The starting design is a 94-residue minibinder modelled against a YHS domain-containing protein.

Target sequence: MARIKSTGKKLTLMAALLGTSFSLMAADIDMSVDDNDLAIKGYDPVAYFTDQGAVQGNPQFSATYKNAIYHFASGENRDQFKADPQAFAPQYGGYCAFGVAMGKKFETDPQAWKIEDGKLYLNLDKTVQQRWLEDTQGFIQDANTNWTSIKTVAADKL

Starting binder sequence: QRRRYRRRFRRRGPISDEDLRELIELLRRILEETEDPEDRAVIEEIIEDLESLSAEEFAEQKGVYAMMRLMYRSAGASDDVMEALELAVDLLAQ

This is the structural model for those sequences.
Amino acid sequence: MARIKSTGKKLTLMAALLGTSFSLMAADIDMSVDDNDLAIKGYDPVAYFTDQGAVQGNPQFSATYKNAIYHFASGENRDQFKADPQAFAPQYGGYCAFGVAMGKKFETDPQAWKIEDGKLYLNLDKTVQQRWLEDTQGFIQDANTNWTSIKTVAADKL
Amino acid sequence: QRRRYRRRFRRRGPISDEDLRELIELLRRILEETEDPEDRAVIEEIIEDLESLSAEEFAEQKGVYAMMRLMYRSAGASDDVMEALELAVDLLAQ
């Protein structure tokens, strides 16, 4: 019975193998990305701030941040992102802000975006976003609380 | 018997006002058979949400209802609450 739990005792070797696999999937856990590790379905995270709109990026302008790949509409936007990725990356790894307030990880619609207090928030779709906007600050507070505990948990475990 | 009458909505066109009224009627029948006061309150809130929407507005709520289903399932909601949410999700899925 307890020999399954003694997995911790074999931690040196089994943890190395699991750690390697877990590290490869950690980007998919902390960050909402597709099968190619692409964030925000290829939309430019800087353009939300500079153009106040959802602008699709170009693969020729790319950068990696926390193992997620971002595309940009221009080299200038990519360079801005690389200089300070935290300033432009969406909150909660790009998962749905309303979902995280509920303790869940959902993908997002790049068109369902909002900048609040200088931070980019995404939602599953525009109708979920409308519910989120009914108490934006309350949901942000709940999501900030939840994120610390769910950040490293796979979506299907929540 | 109620589960046998729970229809999976098989329409291929837009959700109609009749579809939404039928969904609400099914939920009220679940509510009539629901004894637990907390479960009744949840189902009543779902009915109120549906009654506040046109069929066109409801058709746009797929994400909202998918999230509600997951939230209540994770919280261990009763079979009655989950049946009400599954009916709404099923209608939105067609």

The binder rests on the target mainly through helix 3. Its V64, M67, L70 and M71 form a nonpolar strip that covers target F98, M102, F106, L124 and V128. Polar contacts flank this strip. At one end, binder E60 makes a backbone hydrogen bond with target T127, while target R131 forms a hydrogen bond with binder Q61 and a salt bridge with D49 of binder helix 2. At the other end, binder S74 hydrogen-bonds to target K104. Every structure here, and every gain, loss or tie, is a computed estimate rather than a measurement.

The first design makes the change V64->F in helix 3 and is predicted to bind far more tightly than the start. Valine lies against target T127, V128 and R131, whereas phenylalanine, with the binder somewhat shifted, meets F98 and R131. A ring can pack against both another aromatic group and the flat end of an arginine, which may explain the gain. This design becomes the running best.

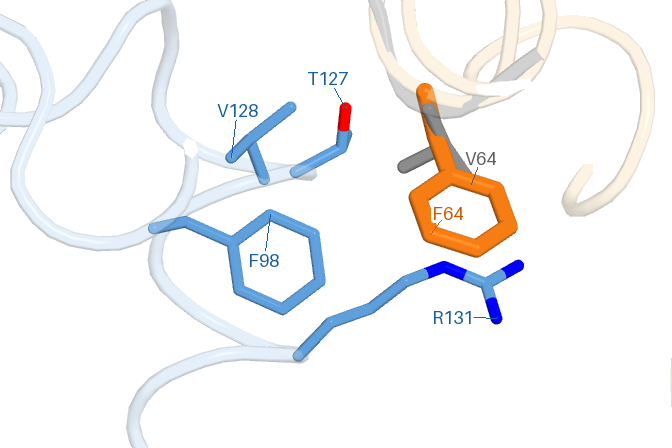
V64->F beside target F98, T127, V128 and R131, with the old side chain in gray, the new one in orange and target residues in blue. Dashes in these pictures mark polar contacts in a single prediction; the text follows the consensus of the predictions, so the two can differ.

Adding M71->V, two turns along the same helix, is predicted to improve binding. Both side chains touch target M102 and K104, but the binder repositions so that its M67 reaches target G99 and its M68 reaches target M102. The compact valine probably lets neighbouring residues settle closer to the surface. The running best now carries F64 and V71.

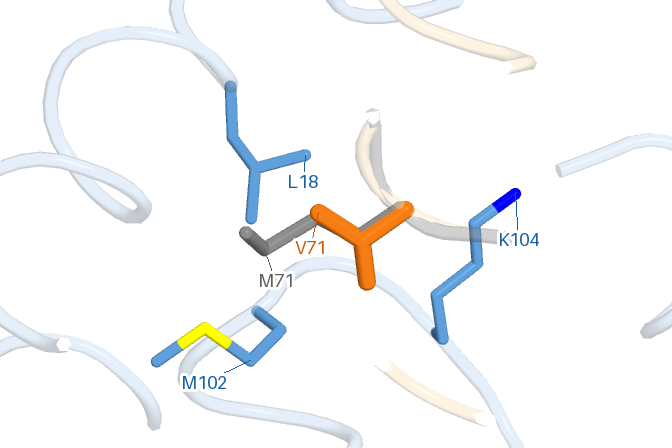
M71->V near target L18, M102 and K104, with the old binder superimposed on the new pose.

With D49->K in helix 2, the design ranks far lower. The aspartate's salt bridge to target R131 disappears, and the binder adopts a different placement in which the lysine only grazes target L18. Putting a positive charge where a negative one faced arginine plausibly turns attraction into repulsion. D49 stays.

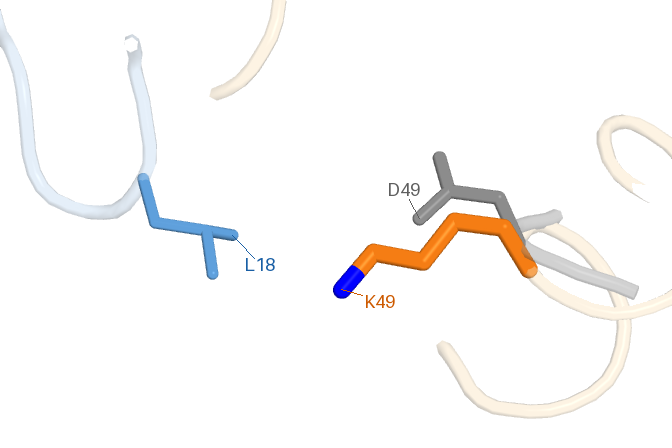
D49->K and target L18, with the old binder overlaid on the new pose.

The change M67->V is predicted to diminish binding sharply. From the middle of helix 3, methionine spreads across target F98, G99, F106 and L124, while valine retains only F98 and F106. Valine is still nonpolar, but it seems too short to fill this part of the surface, and it is not kept.

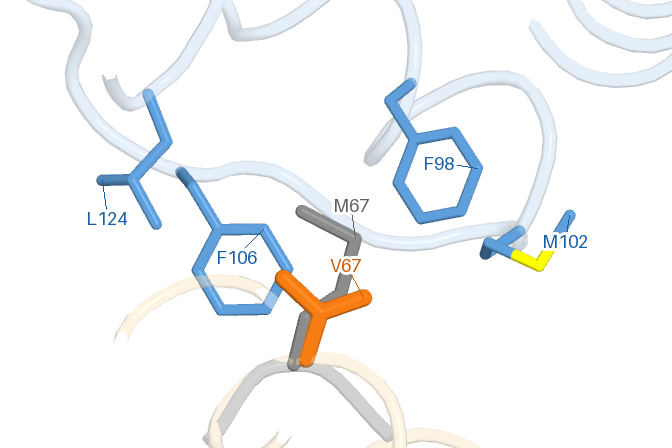
M67->V among target F98, M102, F106 and L124.

At the same position, M67->F also ranks far below the running best. The binder can no longer be placed reliably, so there are no new contacts to compare with those of methionine. Taken with the valine result, this suggests that the patch around target F98 and F106 needs reach and flexibility together, which a rigid ring does not supply. M67 is retained.

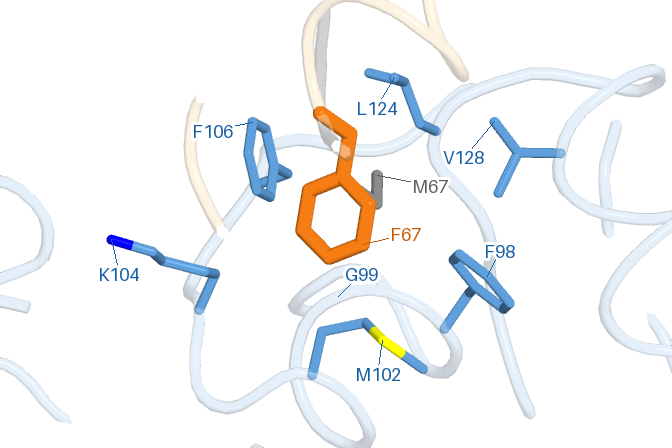
M67->F overlaid on the earlier pose, amid target residues including F98, G99, F106 and L124.

A design with S74->E, toward the end of helix 3, is predicted to bind more weakly. Serine hydrogen-bonds to target K104, but glutamate makes only glancing contact with K104 and L158. Opposite charges need suitable geometry to form a salt bridge, and the longer side chain may overshoot the spot that the serine hydroxyl occupies. The running best keeps S74.

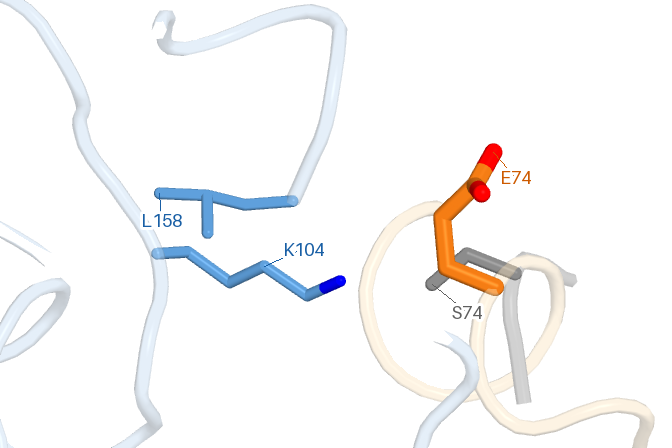
S74->E with target K104 and L158.

The helix 3 change M68->H is predicted to impair binding severely. Methionine rests against target M102, and with histidine no dependable arrangement of the complex emerges. A stiffer, more polar ring is probably a poor substitute in a contact between flexible nonpolar chains. M68 remains.

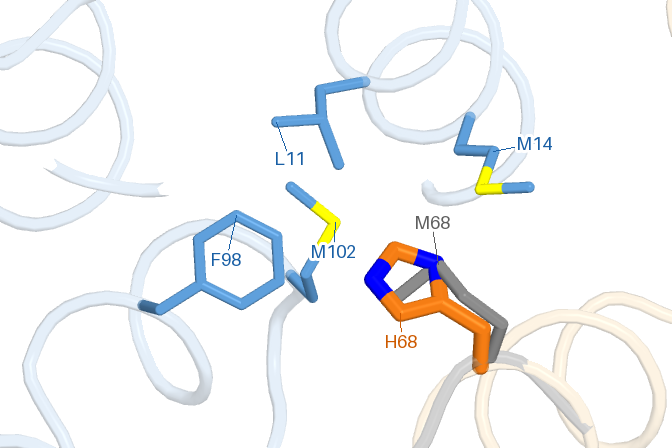
M68->H superimposed on the earlier pose, near target L11, M14, F98 and M102.

Making the change Q61->K, earlier in helix 3, gives a design that ranks much lower. Glutamine hydrogen-bonds to target R131, whereas the lysine variant has no well-defined position on the target. Lysine cannot accept a hydrogen bond from arginine and brings a like charge toward it, so both effects may contribute. The change is dropped.

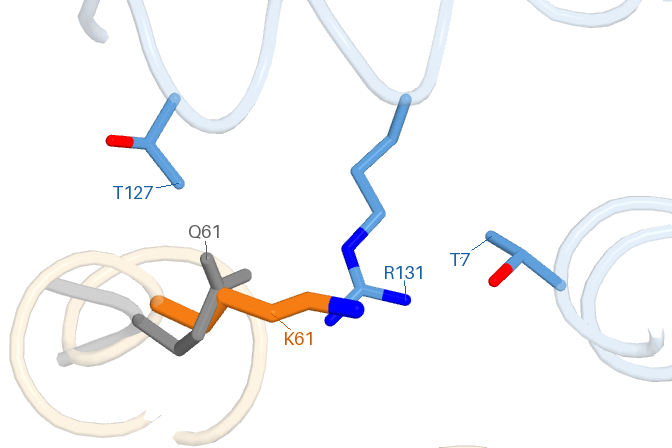
Q61->K placed on the earlier pose, with target T7, T127 and R131.

The change A75->G leaves predicted binding about the same. This helix 3 alanine has no consistent target partner in the running best, and glycine just brushes target L18. On helix 2, binder E45 gains a salt bridge with target K10, and both E45 and I46 meet target L11. These contacts bring no net benefit, perhaps because glycine tends to destabilize a helix. A75 stays in place.

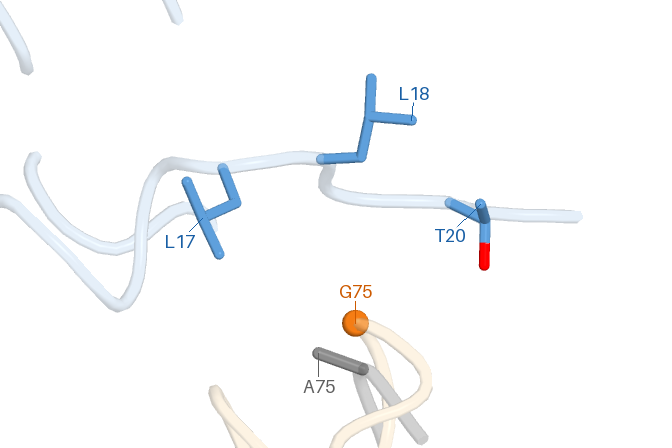
A75->G near target L17, L18 and T20.

With V71->I, the binder is predicted to bind more weakly. Isoleucine touches target M102 and K104 just as valine does, but the binder moves, separating its M67 from target G99 and its M68 from target M102. These are the contacts that appeared when valine replaced methionine. Both larger residues therefore seem to prop the helix away from the target, and V71 is kept.

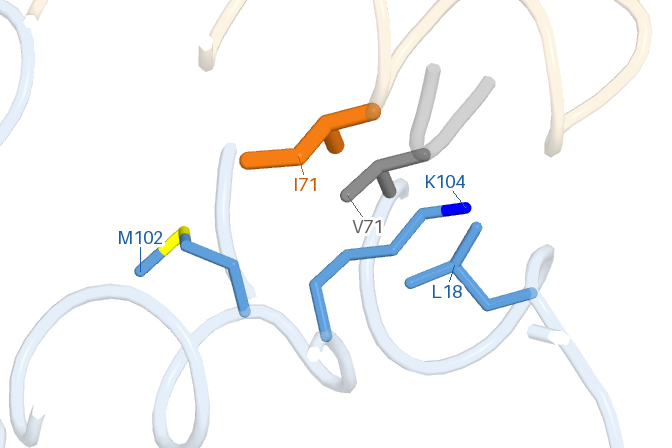
V71->I beside target L18, M102 and K104.

A design carrying F64->E ranks far lower. In the running best, the phenylalanine lies among target L11, F98 and R131, while the glutamate variant cannot be positioned with any certainty. An acid might look like a natural partner for R131, but this site also has two nonpolar walls. Losing the ring and burying a charge beside them probably costs more than any attraction to the arginine returns. F64 stays.

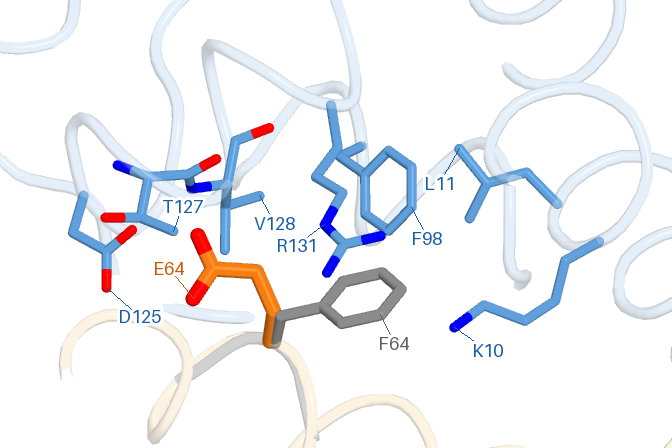
F64->E overlaid on the earlier pose, among target residues including L11, F98, V128 and R131.

The change L70->A in helix 3 is predicted to boost binding. Leucine's contact with target F106 gives way to a backbone hydrogen bond with target K104, and binder I46 and Y72 both come to lie against target L11. Alanine's methyl group cannot form hydrogen bonds, so the benefit probably comes from removing bulk and allowing a closer fit. A70 joins F64 and V71 in the running best.

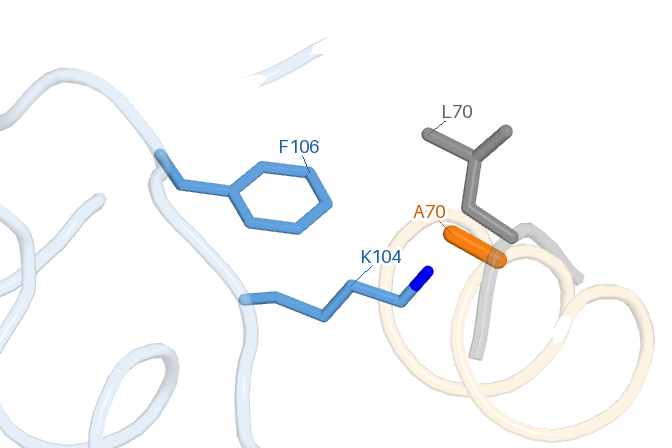
L70->A next to target K104 and F106.

With L50->Y in helix 2, the design is predicted to bind more weakly than this new running best. Neither leucine nor tyrosine makes lasting contact with the target, yet the interface rearranges. Binder Q61 picks up target T127, binder M68 trades target L11 for F98, and binder Y72 loses its hydrogen bond to the backbone of target L11. The effect seems indirect, with the bulkier ring perhaps disturbing how the binder's own helices fit together. L50 is retained.

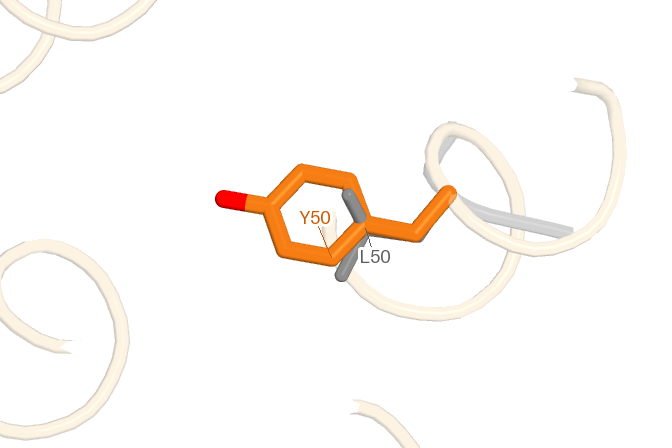
L50->Y on the binder, with no target residue near enough to be shown.

The change Q61->M is predicted to impair binding. Methionine rests against target T127 in place of glutamine's hydrogen bond to target R131. The binder also shifts, so that its E45 leaves target M14 and its I46 and F64 leave target L11. The loss is milder than with lysine, which fits the idea that both replacements forfeit a useful hydrogen bond while only lysine adds repulsion. The running best keeps Q61.

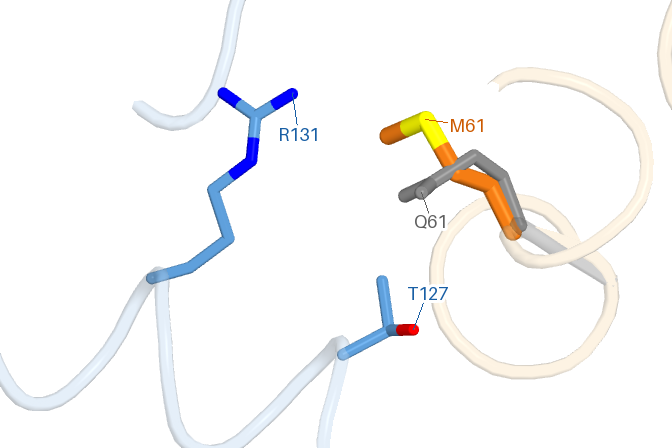
Q61->M with target T127 and R131, the old binder superimposed on the new pose.

Near the start of helix 3, E57->Y gives a design that ranks lower. Glutamate has no regular partner on the target, and tyrosine only skims target Q130. Elsewhere, binder E45 gains a salt bridge with target K10. These contacts do not account for the decline, and E57 remains.

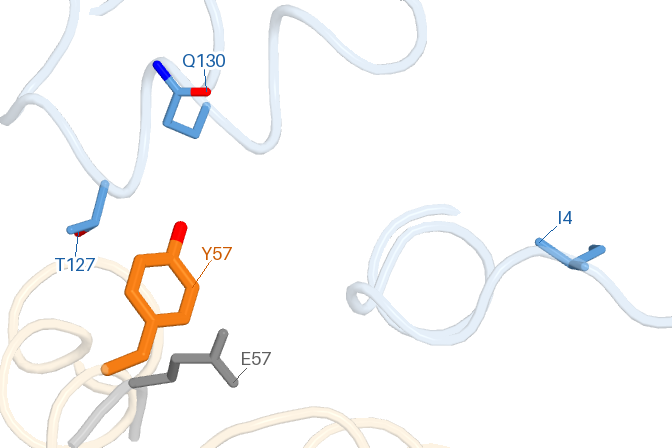
E57->Y near target I4, T127 and Q130.

The helix 2 change D49->R is predicted to diminish binding greatly. In the running best, aspartate both pairs with target R131 and hydrogen-bonds to the backbone of target G8. Arginine finds a salt bridge of its own with target E134, but it lies against R131, placing two positive charges close together. As the binder moves, its F64 and M67 gain target V128, while its E45 loses target K10 and M14 and its I46 loses target L11. With lysine and arginine both faring so poorly, the likeliest reading is that this position needs to complement the charge of R131. D49 is kept.

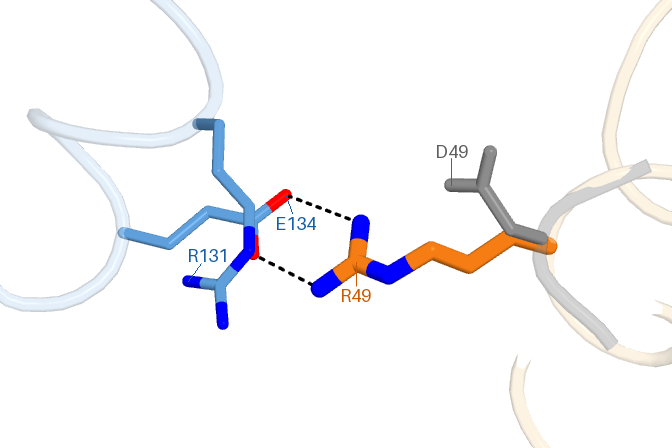
D49->R beside target R131 and E134, with the old binder overlaid on the new pose.

A design with F64->Y ranks about level with the running best. Tyrosine preserves the contacts with target F98 and R131 but not the one with L11, and a shift of the binder takes its E45 away from target K10 and M14 and its I46 away from target L11. Set beside valine and glutamate, the two aromatic residues suggest that what matters most here is a ring against F98 and R131. The added hydroxyl offers no clear advantage, so F64 stays.

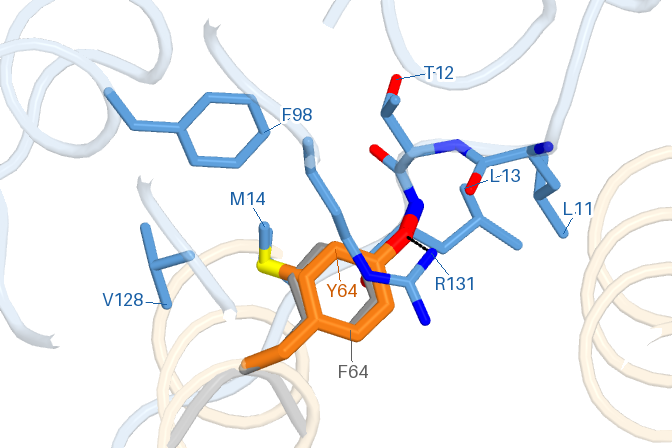
F64->Y among target residues including L11, F98, V128 and R131, with the old binder placed on the new pose.

The change L53->I, in the loop between helices 2 and 3, is predicted to impair binding. Leucine makes only faint contact with target R3 and R131, and isoleucine has no persistent contact at all. The binder nevertheless shifts, and its E45 and I46 again lose their hold on target K10, M14 and L11. Isoleucine branches closer to the backbone than leucine, which may reshape the loop and alter how helix 2 is presented. L53 is retained.

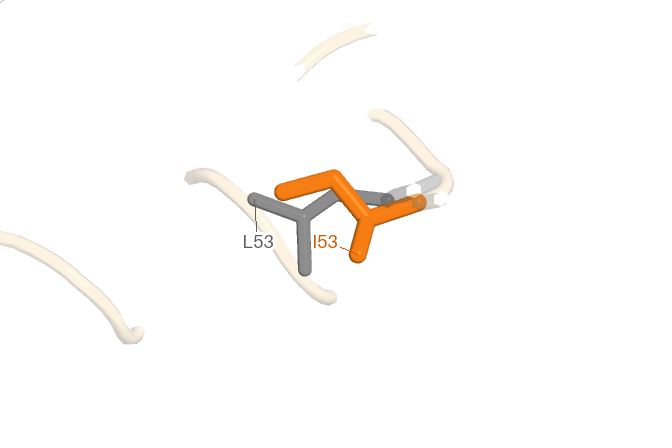
L53->I with the old binder superimposed on the new pose and no target residue close enough to appear.

The best design overall carries V64->F, L70->A and M71->V. It is predicted to bind far more tightly than the start, and its interface is modelled with confidence.

Final binder sequence: QRRRYRRRFRRRGPISDEDLRELIELLRRILEETEDPEDRAVIEEIIEDLESLSAEEFAEQKGFYAMMRAVYRSAGASDDVMEALELAVDLLAQ

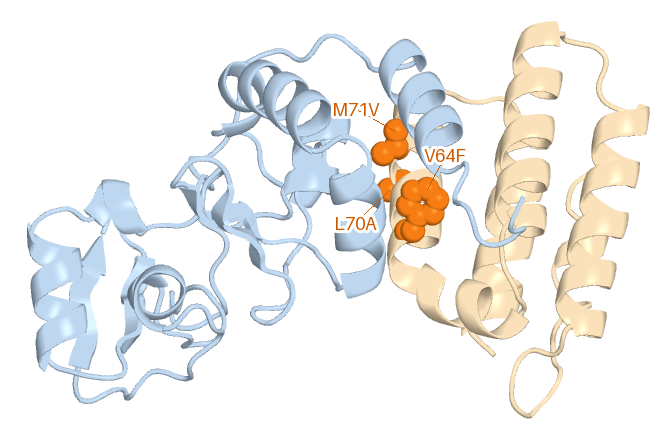
The whole final complex, with the target in pale blue, the binder in pale orange and the side chains that differ from the start as orange spheres.

For this target, the predictions favor a binder that lays one helix close against the nonpolar surface around target F98, M102 and F106. Binder position 64 does best with an aromatic ring, phenylalanine or tyrosine, against target F98 and R131. Position 67 suits a long, flexible methionine that reaches target F98, G99, F106 and L124, and methionine at 68 covers target L11 and M102. Further along, smaller is favored, with alanine at 70 and valine at 71 apparently letting the helix settle in.

Around that core, the favored polar partners are binder D49 and Q61 for target R131, and the short S74 for target K104. The final model also engages the target helix that runs from K10 to L18, through binder V42, E45 and I46 on helix 2 and V71, Y72 and A75 on helix 3, with Y72 hydrogen-bonding to the backbone of target L11 and A15. Binder V42, E45, I46 and Y72 are never varied, so their individual worth is uncertain.

The predictions argue most strongly against a positive charge at binder position 49 or 61, an acid at 64, a shorter or rigid side chain at 67, and histidine at 68. They also disfavor extra bulk at 70 or 71, glutamate at 74, and giving up the hydrogen bond at 61. Even binder L50, L53 and E57, which hardly meet the target, rank above the replacements tried, so a position with few contacts should not be assumed free to change.